Side-chain swaps in a minibinder against a bacterial four helix bundle protein

The target was a bacterial four helix bundle protein.

Target sequence: MKDDISQVKSELFAVRIIELYKYLSGSKKEFVLSRQILRSGTSIGANISEAGYAISKKDFLSKKYIALKEAVETLYWLRLLHKTAFLPETEFNSLYKDCQELVKILVAATKSIKTKL

Starting binder sequence: MSEEVKKDLYRKFMGASPEEKLQVFRDFVKENGFSLEEDSLEQFFSFFADGVDEGDFDEAYDAMEKVLYEFGQ

In silico complex, binder last:
């Protein structure tokens, strides 16, 4: 569980989101969207971590669904920050690609847990 | 998507045999204006079907919808 690729990549992404928050709040003086993306972006890994301690298949899937919804929300915030010129294109593309990868990993991991009931 | 669309999927999906569920999902995706490659469609189907099998259609539908809007357009 702790060596799961989703846990590793979601933690790395969370660190990047925290650095984005520091940049937005410190350098850009953006205090509203930065807090929103901080919450959603770090919640992805938090829910993946909780899924690693799930007590049932239902509990596990619920945590993975929550993590997925947080990842999609984070993609939305990234797009808004870019469209409003708070986030430069190079950094946006890099973060967006990482977050999209998390969504794809989460979808694939759900399939992997269940061989298809 | 509307509550009517969600309820319609529920009836069709829950009423379908296991062998028919993928086609029900494929038809749903197409009828609602989404376009997915077959490999992605099968992944999203498995993602959705797993949640429905565990008895949480509402949660599975909400997550599936968000993924479709993100990747199916």
């Amino acid at each position: 569980m702790k060596d799961d690729i989703s846990q590793v990549k979601s933690e790395l992404f969370a660190v990047r989101i925290i650095e984005l928050y520091k940049y937005l709040s410190g350098s850009k003086k953006e205090f509203v969207l930065s807090r929103q993306i901080l919450r959603s972006g770090t919640s992805i890994g938090a829910n993946i971590s909780e899924a690693g301690y799930a007590i049932s298949k239902k509990d596990f899937l619920s945590k993975k669904y929550i993590a997925l919804k947080e990842a999609v929300e984070t993609l939305y915030w990234l797009r808004l920050l870019h469209k409003t010129a708070f986030l430069p294109e190079t950094e946006f593309n890099s973060l967006y690609k990482d977050c999209q990868e998390l969504v794809k990993i989460l979808v694939a991991a759900t399939k992997s847990i269940k061989t298809k009931l | 998507m509307s509550e009517e669309v969600k309820k319609d999927l529920y009836r069709k999906f829950m009423g379908a045999s296991p062998e028919e569920k993928l086609q029900v999902f494929r038809d749903f995706v197409k009828e609602n204006g989404f376009s997915l490659e077959e490999d992605s469609l099968e992944q999203f189907f498995s993602f959705f079907a797993d949640g429905v099998d565990e008895g949480d259609f509402d949660e599975a539908y909400d997550a599936m919808e968000k993924v479709l809007y993100e990747f199916g357009q």

Every structure and effect on binding below came from computation, so treat them as plausible predictions, not measurements.

1. Tyrosine in place of the binder's Glu70, in helix 4, was computed to be unfavorable relative to the starting design. The glutamate had rested on target Leu75, formed a salt bridge with Arg79 and hydrogen-bonded to Tyr96. The variant could not be placed reliably on the target, so a poor fit for the bulky ring is only a guess.

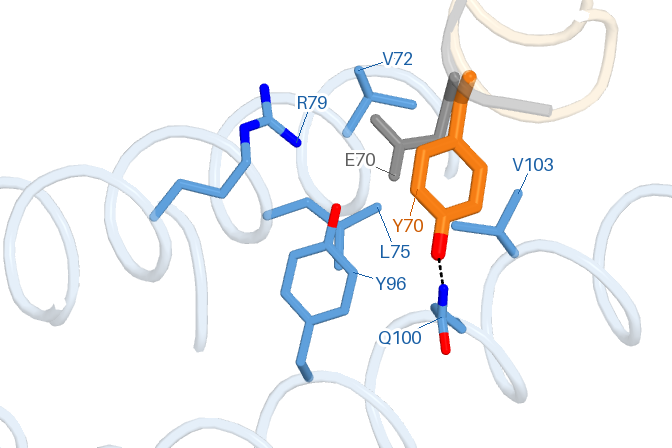
Tyrosine (orange) in place of binder Glu70 (gray), with target residues including Leu75, Arg79 and Tyr96 in blue. Throughout, dashed lines are the polar contacts of just the one model drawn; the description keeps to bonds found in a majority of the models.

2. Methionine in place of Ala60 plus glutamate in place of Lys66, both in binder helix 4, was computed to be strongly unfavorable. Ala60 had sat against target Tyr65, and Lys66 along target Lys69 and Val72. No dependable binding mode emerged. Methionine may have crowded the tyrosine, but the swaps could not be judged separately.

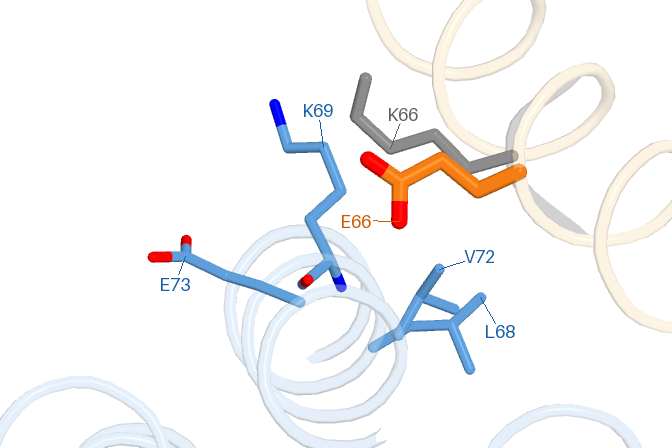
Glutamate in place of binder Lys66, overlaid on the earlier pose beside target Lys69, Val72 and Glu73.

3. A design with serine in place of Gly51 and glutamine in place of Glu70 was computed to be very unfavorable. Gly51, in binder helix 3, had made a backbone hydrogen bond to target Tyr65, a close approach that might leave little room for a side chain. Glutamine also removed the charge facing target Arg79. With the complex uncertain, neither swap could be singled out.

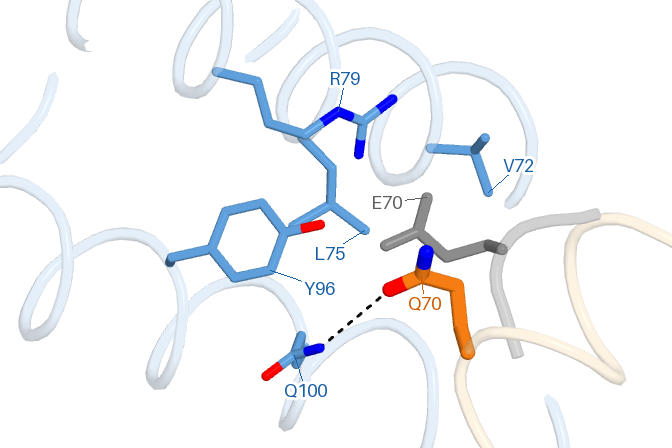
Glutamine in place of binder Glu70, near target Leu75, Arg79 and Tyr96.

4. Histidine in place of Glu59, in binder helix 4, was computed to be neutral. The glutamate had hydrogen-bonded to target Ser62 and leaned on Tyr65, whereas histidine only grazed them. Those contacts apparently mattered little, and the starting design remained the current lead.

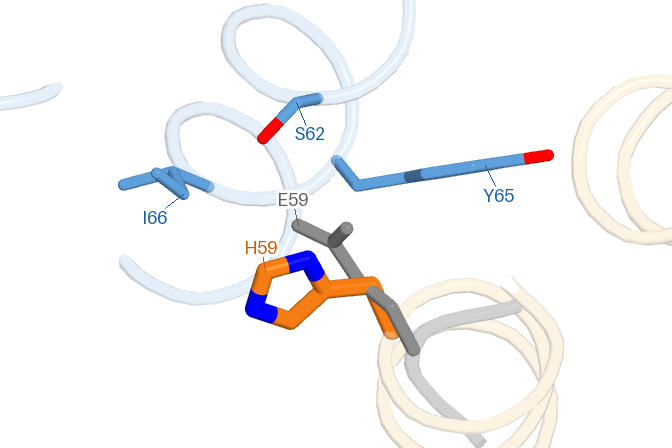
Histidine in place of binder Glu59, beside target Ser62, Tyr65 and Ile66.

5. In binder helix 3, threonine in place of Phe47 with leucine in place of Asp50 was computed to be highly unfavorable. Phe47 had nestled among target Tyr65, Leu68, Val107 and Thr110, while Asp50 touched target Leu61. The variant had no trustworthy placement. Small, polar threonine plausibly covered that largely hydrophobic patch poorly, though the leucine may have contributed.

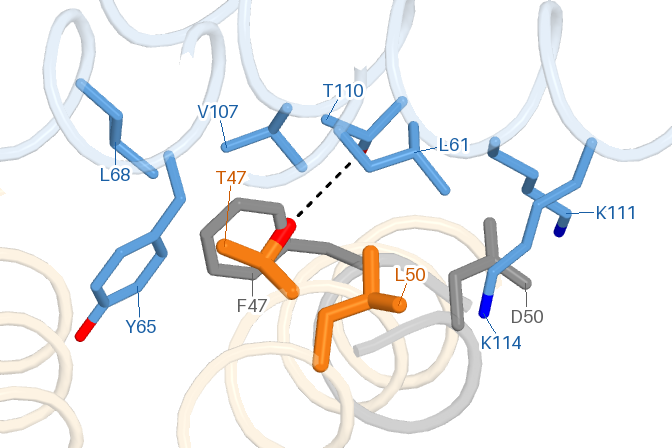
Threonine and leucine in place of binder Phe47 and Asp50, with target Leu61, Tyr65, Leu68 and Val107.

6. Tryptophan in place of the binder's Phe47, on its own, was computed to be strongly unfavorable. The arrangement on the target became uncertain. Since tryptophan is also aromatic and hydrophobic, its larger ring system may simply have been too much for the space between target Tyr65 and Val107.

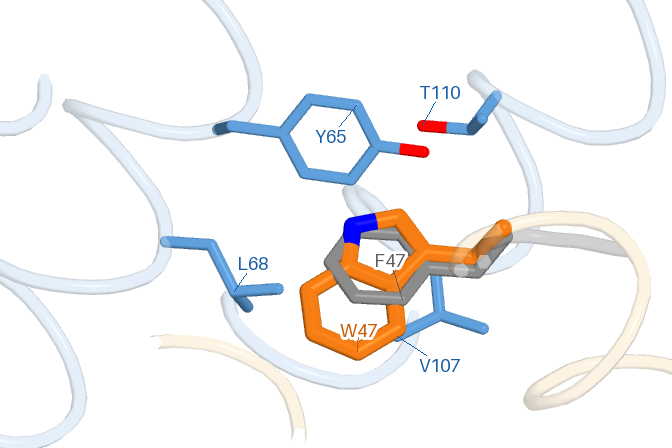
Tryptophan in place of binder Phe47, among target Tyr65, Leu68, Val107 and Thr110.

7. Giving the binder leucine in place of Asp50 and alanine in place of Glu59 was computed to be very unfavorable. The original residues had met target Leu61, Ser62 and Tyr65, and no reliable new contacts could be read. Because histidine had been tolerated at position 59, suspicion fell on losing the aspartate, although that swap was never tested alone.

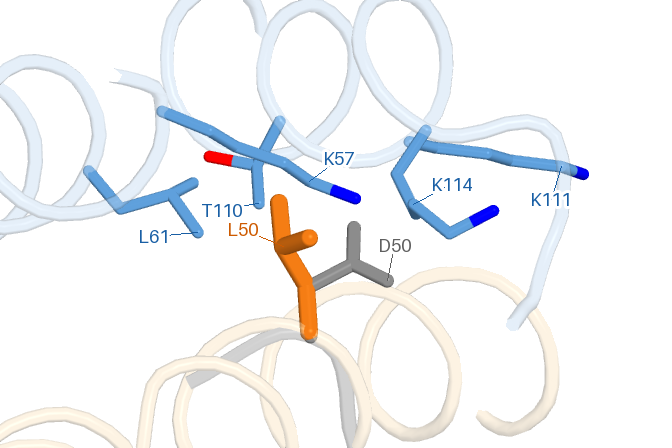
Leucine in place of binder Asp50, overlaid on the earlier pose near target Lys57, Leu61 and Lys114.

8. Proline in place of the binder's Phe47 was computed to be severely unfavorable. No convincing complex was predicted. Proline removed the ring that had lain against target Tyr65 and Leu68 and, lacking a backbone amide hydrogen, probably disturbed helix 3 where it hydrogen-bonded to that tyrosine.

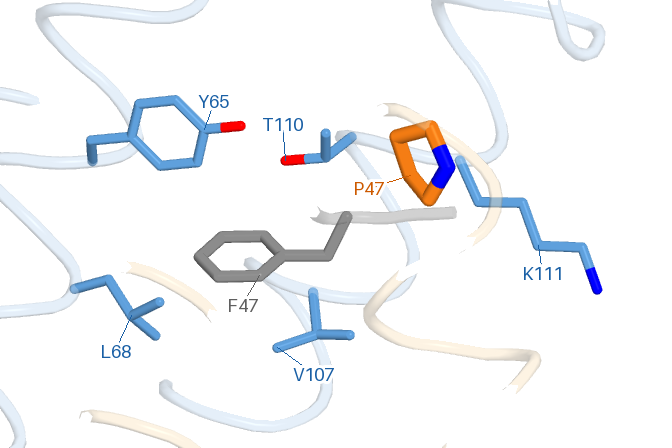
Proline in place of binder Phe47, overlaid on the earlier pose with target Tyr65, Leu68 and Val107.

9. Phenylalanine in place of Ser40, in binder helix 3, was computed to be favorable. Serine had made no consistent contact, but the ring reached target Lys104 and Val107, presumably burying the valine and the lysine's hydrocarbon stem. Binder Phe47 also picked up target Lys64, and binder Asp56 met target Lys58. This design became the current lead.

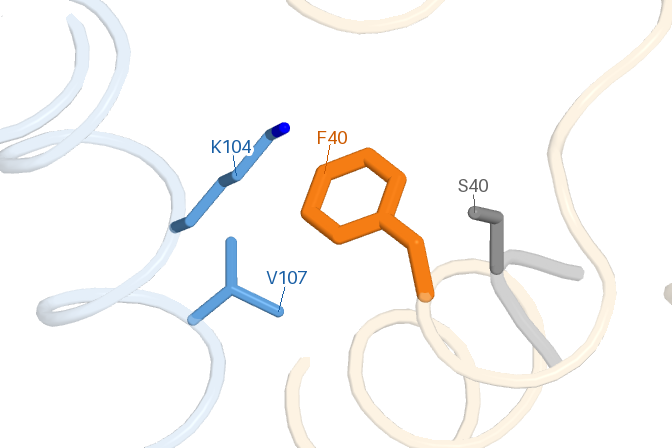
Phenylalanine in place of binder Ser40, next to target Lys104 and Val107.

10. With leucine in place of Phe44, a turn along binder helix 3, the next design was computed to be strongly favorable. Both side chains pressed against target Val107. Binder Gln43 gained contact with target Ala108, while binder Asp62 lost its salt bridge to target Lys69. These shifts hardly explained so large an effect, though the smaller leucine may have let the helix settle better. The current lead now carried Phe40 and Leu44.

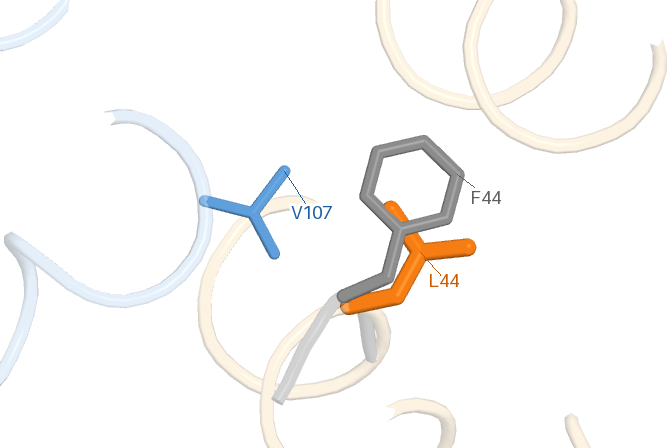
Leucine in place of binder Phe44, beside target Val107.

11. Methionine in place of Phe48 and tryptophan in place of Glu54, in binder helix 3, were together computed to be highly unfavorable. Position 48 only brushed target Tyr65 either way. Glu54 had lain against target Lys57, Lys58 and Leu61, with a backbone hydrogen bond to Lys58, and tryptophan kept only Lys57. Losing an acid beside those lysines was a likely cause, though methionine could not be cleared.

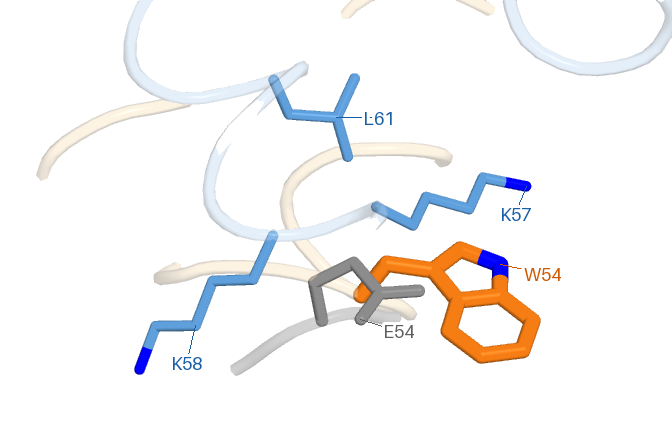
Tryptophan in place of binder Glu54, with target Lys57, Lys58 and Leu61.

12. A binder carrying tyrosine in place of Phe48 and methionine in place of Glu59 was computed to be unfavorable. Methionine settled onto target Tyr65, while position 48 lost its faint touch there. Binder Phe47 also lost its backbone hydrogen bond to that tyrosine, and binder Gln43 left target Ala108. Together the swaps may have nudged helix 3 out of position.

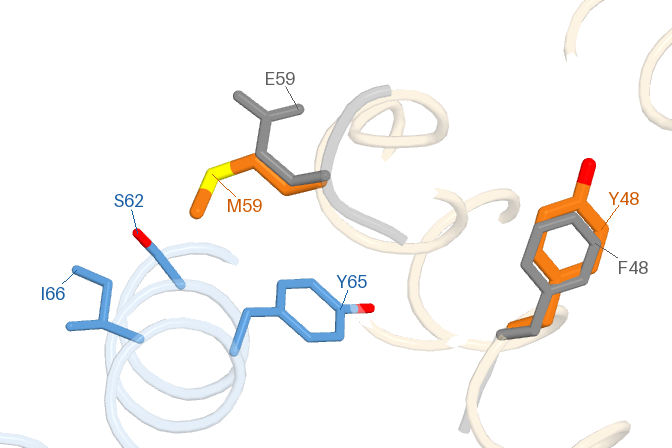
Tyrosine and methionine in place of binder Phe48 and Glu59, with target Ser62, Tyr65 and Ile66.

13. Arginine in place of the binder's Glu54 was computed to be unfavorable. It put a positive charge close to target Lys57 and gave up the contacts with Lys58 and Leu61. The salt bridge from binder Asp56 to target Lys58 also went, as did the hydrogen bond from binder Gly51 to target Tyr65. Along with the tryptophan design, this suggested that the lysine patch preferred an acid at position 54.

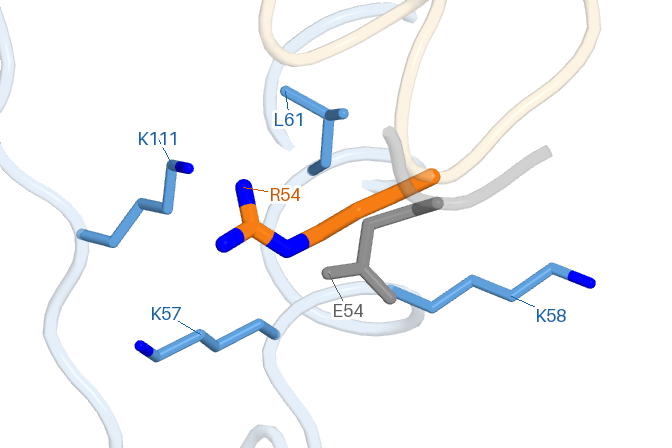
Arginine in place of binder Glu54, near target Lys57, Lys58 and Leu61.

14. Leucine in place of both Phe47, in binder helix 3, and Asp56, in the following loop, was computed to be favorable. Leu47 lay against target Lys64 and Tyr65 and kept the backbone hydrogen bond, but no longer reached Leu68 or Val107. Leu56 traded a salt bridge with target Lys58 for nonpolar contact across Lys58, Leu61, Ser62 and Tyr65. Elsewhere, binder Asp62 regained its bridge to target Lys69, and binder Glu70 lost its hydrogen bond to target Tyr96. Broader loop packing may have outweighed the losses, but neither swap was isolated. Both joined the current lead.

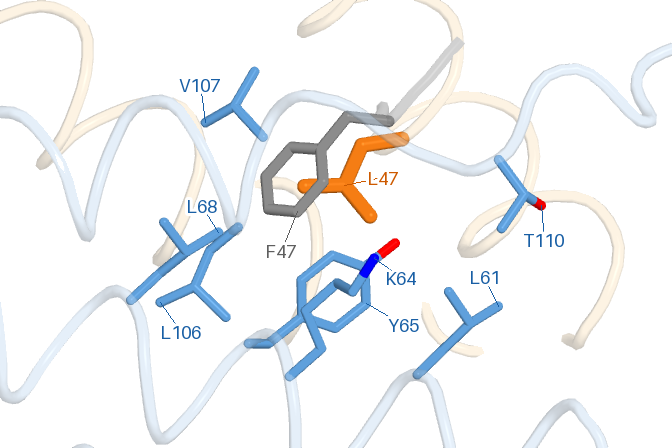
Leucine in place of binder Phe47, among target Lys64, Tyr65, Leu68 and Val107.

15. Tryptophan in place of the binder's Glu59 was computed to make little difference. In the current lead the glutamate only skimmed target Tyr65, whereas tryptophan spread over Ser62, Tyr65 and Ile66. Binder Leu56 lost touch with target Ser62, and binder Val67 with target Val103, so gains and losses perhaps cancelled. The swap was not kept.

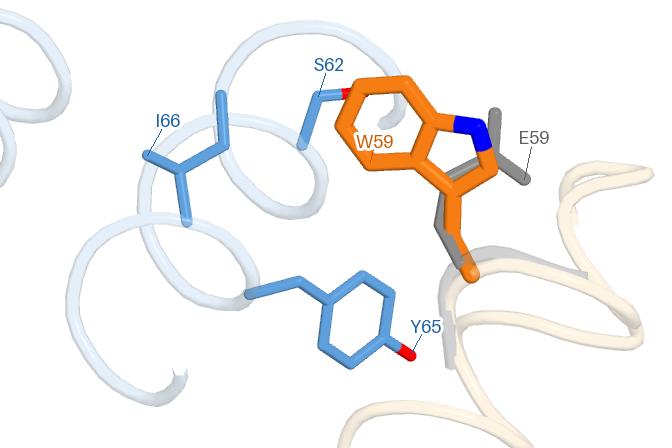
Tryptophan in place of binder Glu59, beside target Ser62, Tyr65 and Ile66.

16. In binder helix 4, leucine in place of Lys66 with alanine in place of Glu70 was computed to be neutral. Leucine covered target Lys69 and Val72 as lysine had. Alanine retained target Val72 but lost Leu75 and the salt bridge to Arg79. That bridge thus seemed dispensable here, unless leucine compensated for it. The current lead stayed as it was.

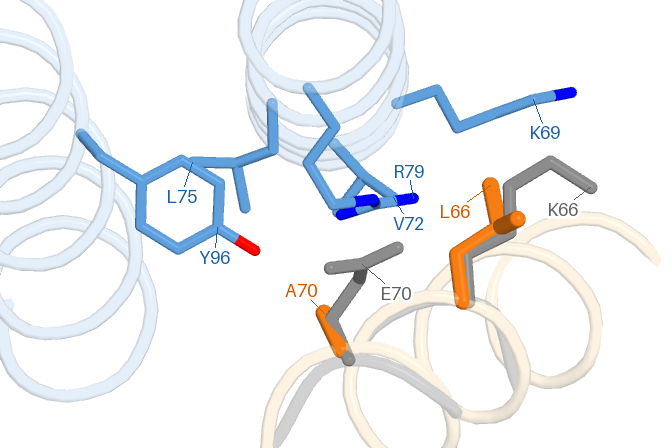
Leucine and alanine in place of binder Lys66 and Glu70, with target Lys69, Val72, Leu75 and Arg79.

17. Isoleucine in place of Leu56, in the binder's loop, was computed to be about even with the current lead. It held on to target Lys58 and Tyr65 but not Leu61 or Ser62, while binder Glu59 gained a hydrogen bond to target Ser62. Either branched hydrophobic residue appeared to serve, and leucine stayed.

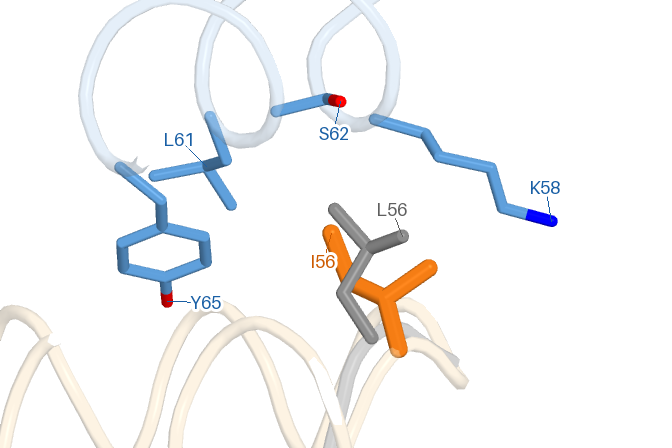
Isoleucine in place of binder Leu56, with target Lys58, Leu61, Ser62 and Tyr65.

18. For isoleucine in place of Ser46, in binder helix 3, the computed effect was negligible. Serine had no lasting contact, whereas isoleucine reached target Ala109 and Ile113, and binder Asp50 gained a salt bridge to target Lys116. The contacts did not explain why this brought no benefit, and the swap was not carried forward.

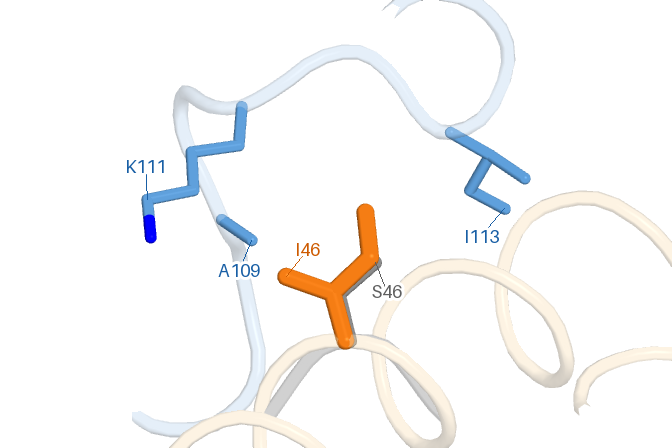
Isoleucine in place of binder Ser46, near target Ala109, Lys111 and Ile113.

19. Tryptophan in place of Val67, in binder helix 4, was computed to be strongly unfavorable. It touched target Val103 and Val107 just as valine had, but binder Phe40 and Gln43 both lost their hold on target Val107. The large ring probably wedged helix 3 away, a cost that a restored hydrogen bond from binder Glu70 to target Tyr96 did not appear to repay.

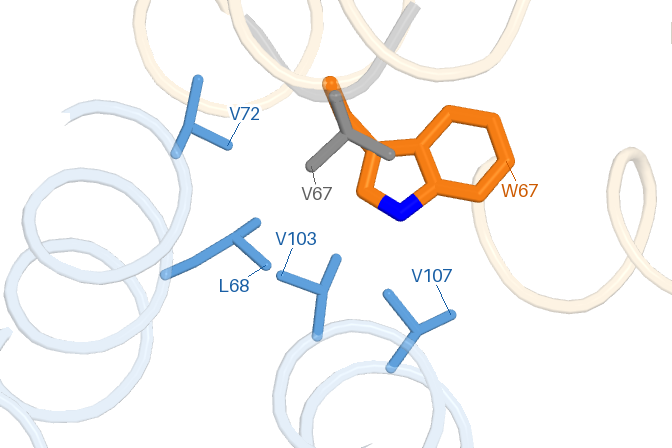
Tryptophan in place of binder Val67, among target Leu68, Val72, Val103 and Val107.

The best of the series was design 14, with phenylalanine in place of Ser40 and leucine in place of Phe44, Phe47 and Asp56. It was computed to be far more favorable than the starting binder, and its interface was predicted with confidence.

Its sequence: MSEEVKKDLYRKFMGASPEEKLQVFRDFVKENGFSLEEDFLEQLFSLFADGVDEGLFDEAYDAMEKVLYEFGQ

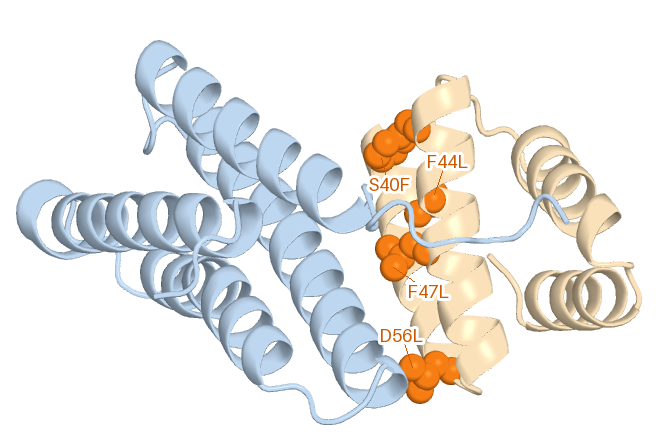
The whole final complex, with the target pale blue, the binder pale orange and the side chains that differ from the start as orange spheres.

Against this target, the predictions favored well-sized hydrophobic side chains around Val107 and Tyr65. Near target Val107, that meant phenylalanine at binder position 40, leucine at 44 and a compact valine at 67, with binder Phe71 covering target Gln100, Val103 and Lys104. Near target Tyr65, it meant leucine at binder position 47 paired with leucine or isoleucine at 56. The best design also kept its small Gly51, Ala60 and Ala63 beside that tyrosine, with backbone hydrogen bonds to it from positions 47 and 51.

Among charged residues, the predictions favored glutamate at binder position 54, facing target Lys57 and Lys58, and less certainly aspartate at 50. The salt bridge from binder Glu70 to target Arg79 looked optional in at least one combination, and extra contact from binder positions 46 or 59 brought no computed gain.

The swaps they argued against were tryptophan at binder positions 47 or 67, proline at 47, arginine at 54 and tyrosine at 70. Threonine at 47, leucine at 50, replacements for Phe48 and larger residues at 51 or 60 also deserve caution, although they fared poorly in paired swaps and were never assessed alone.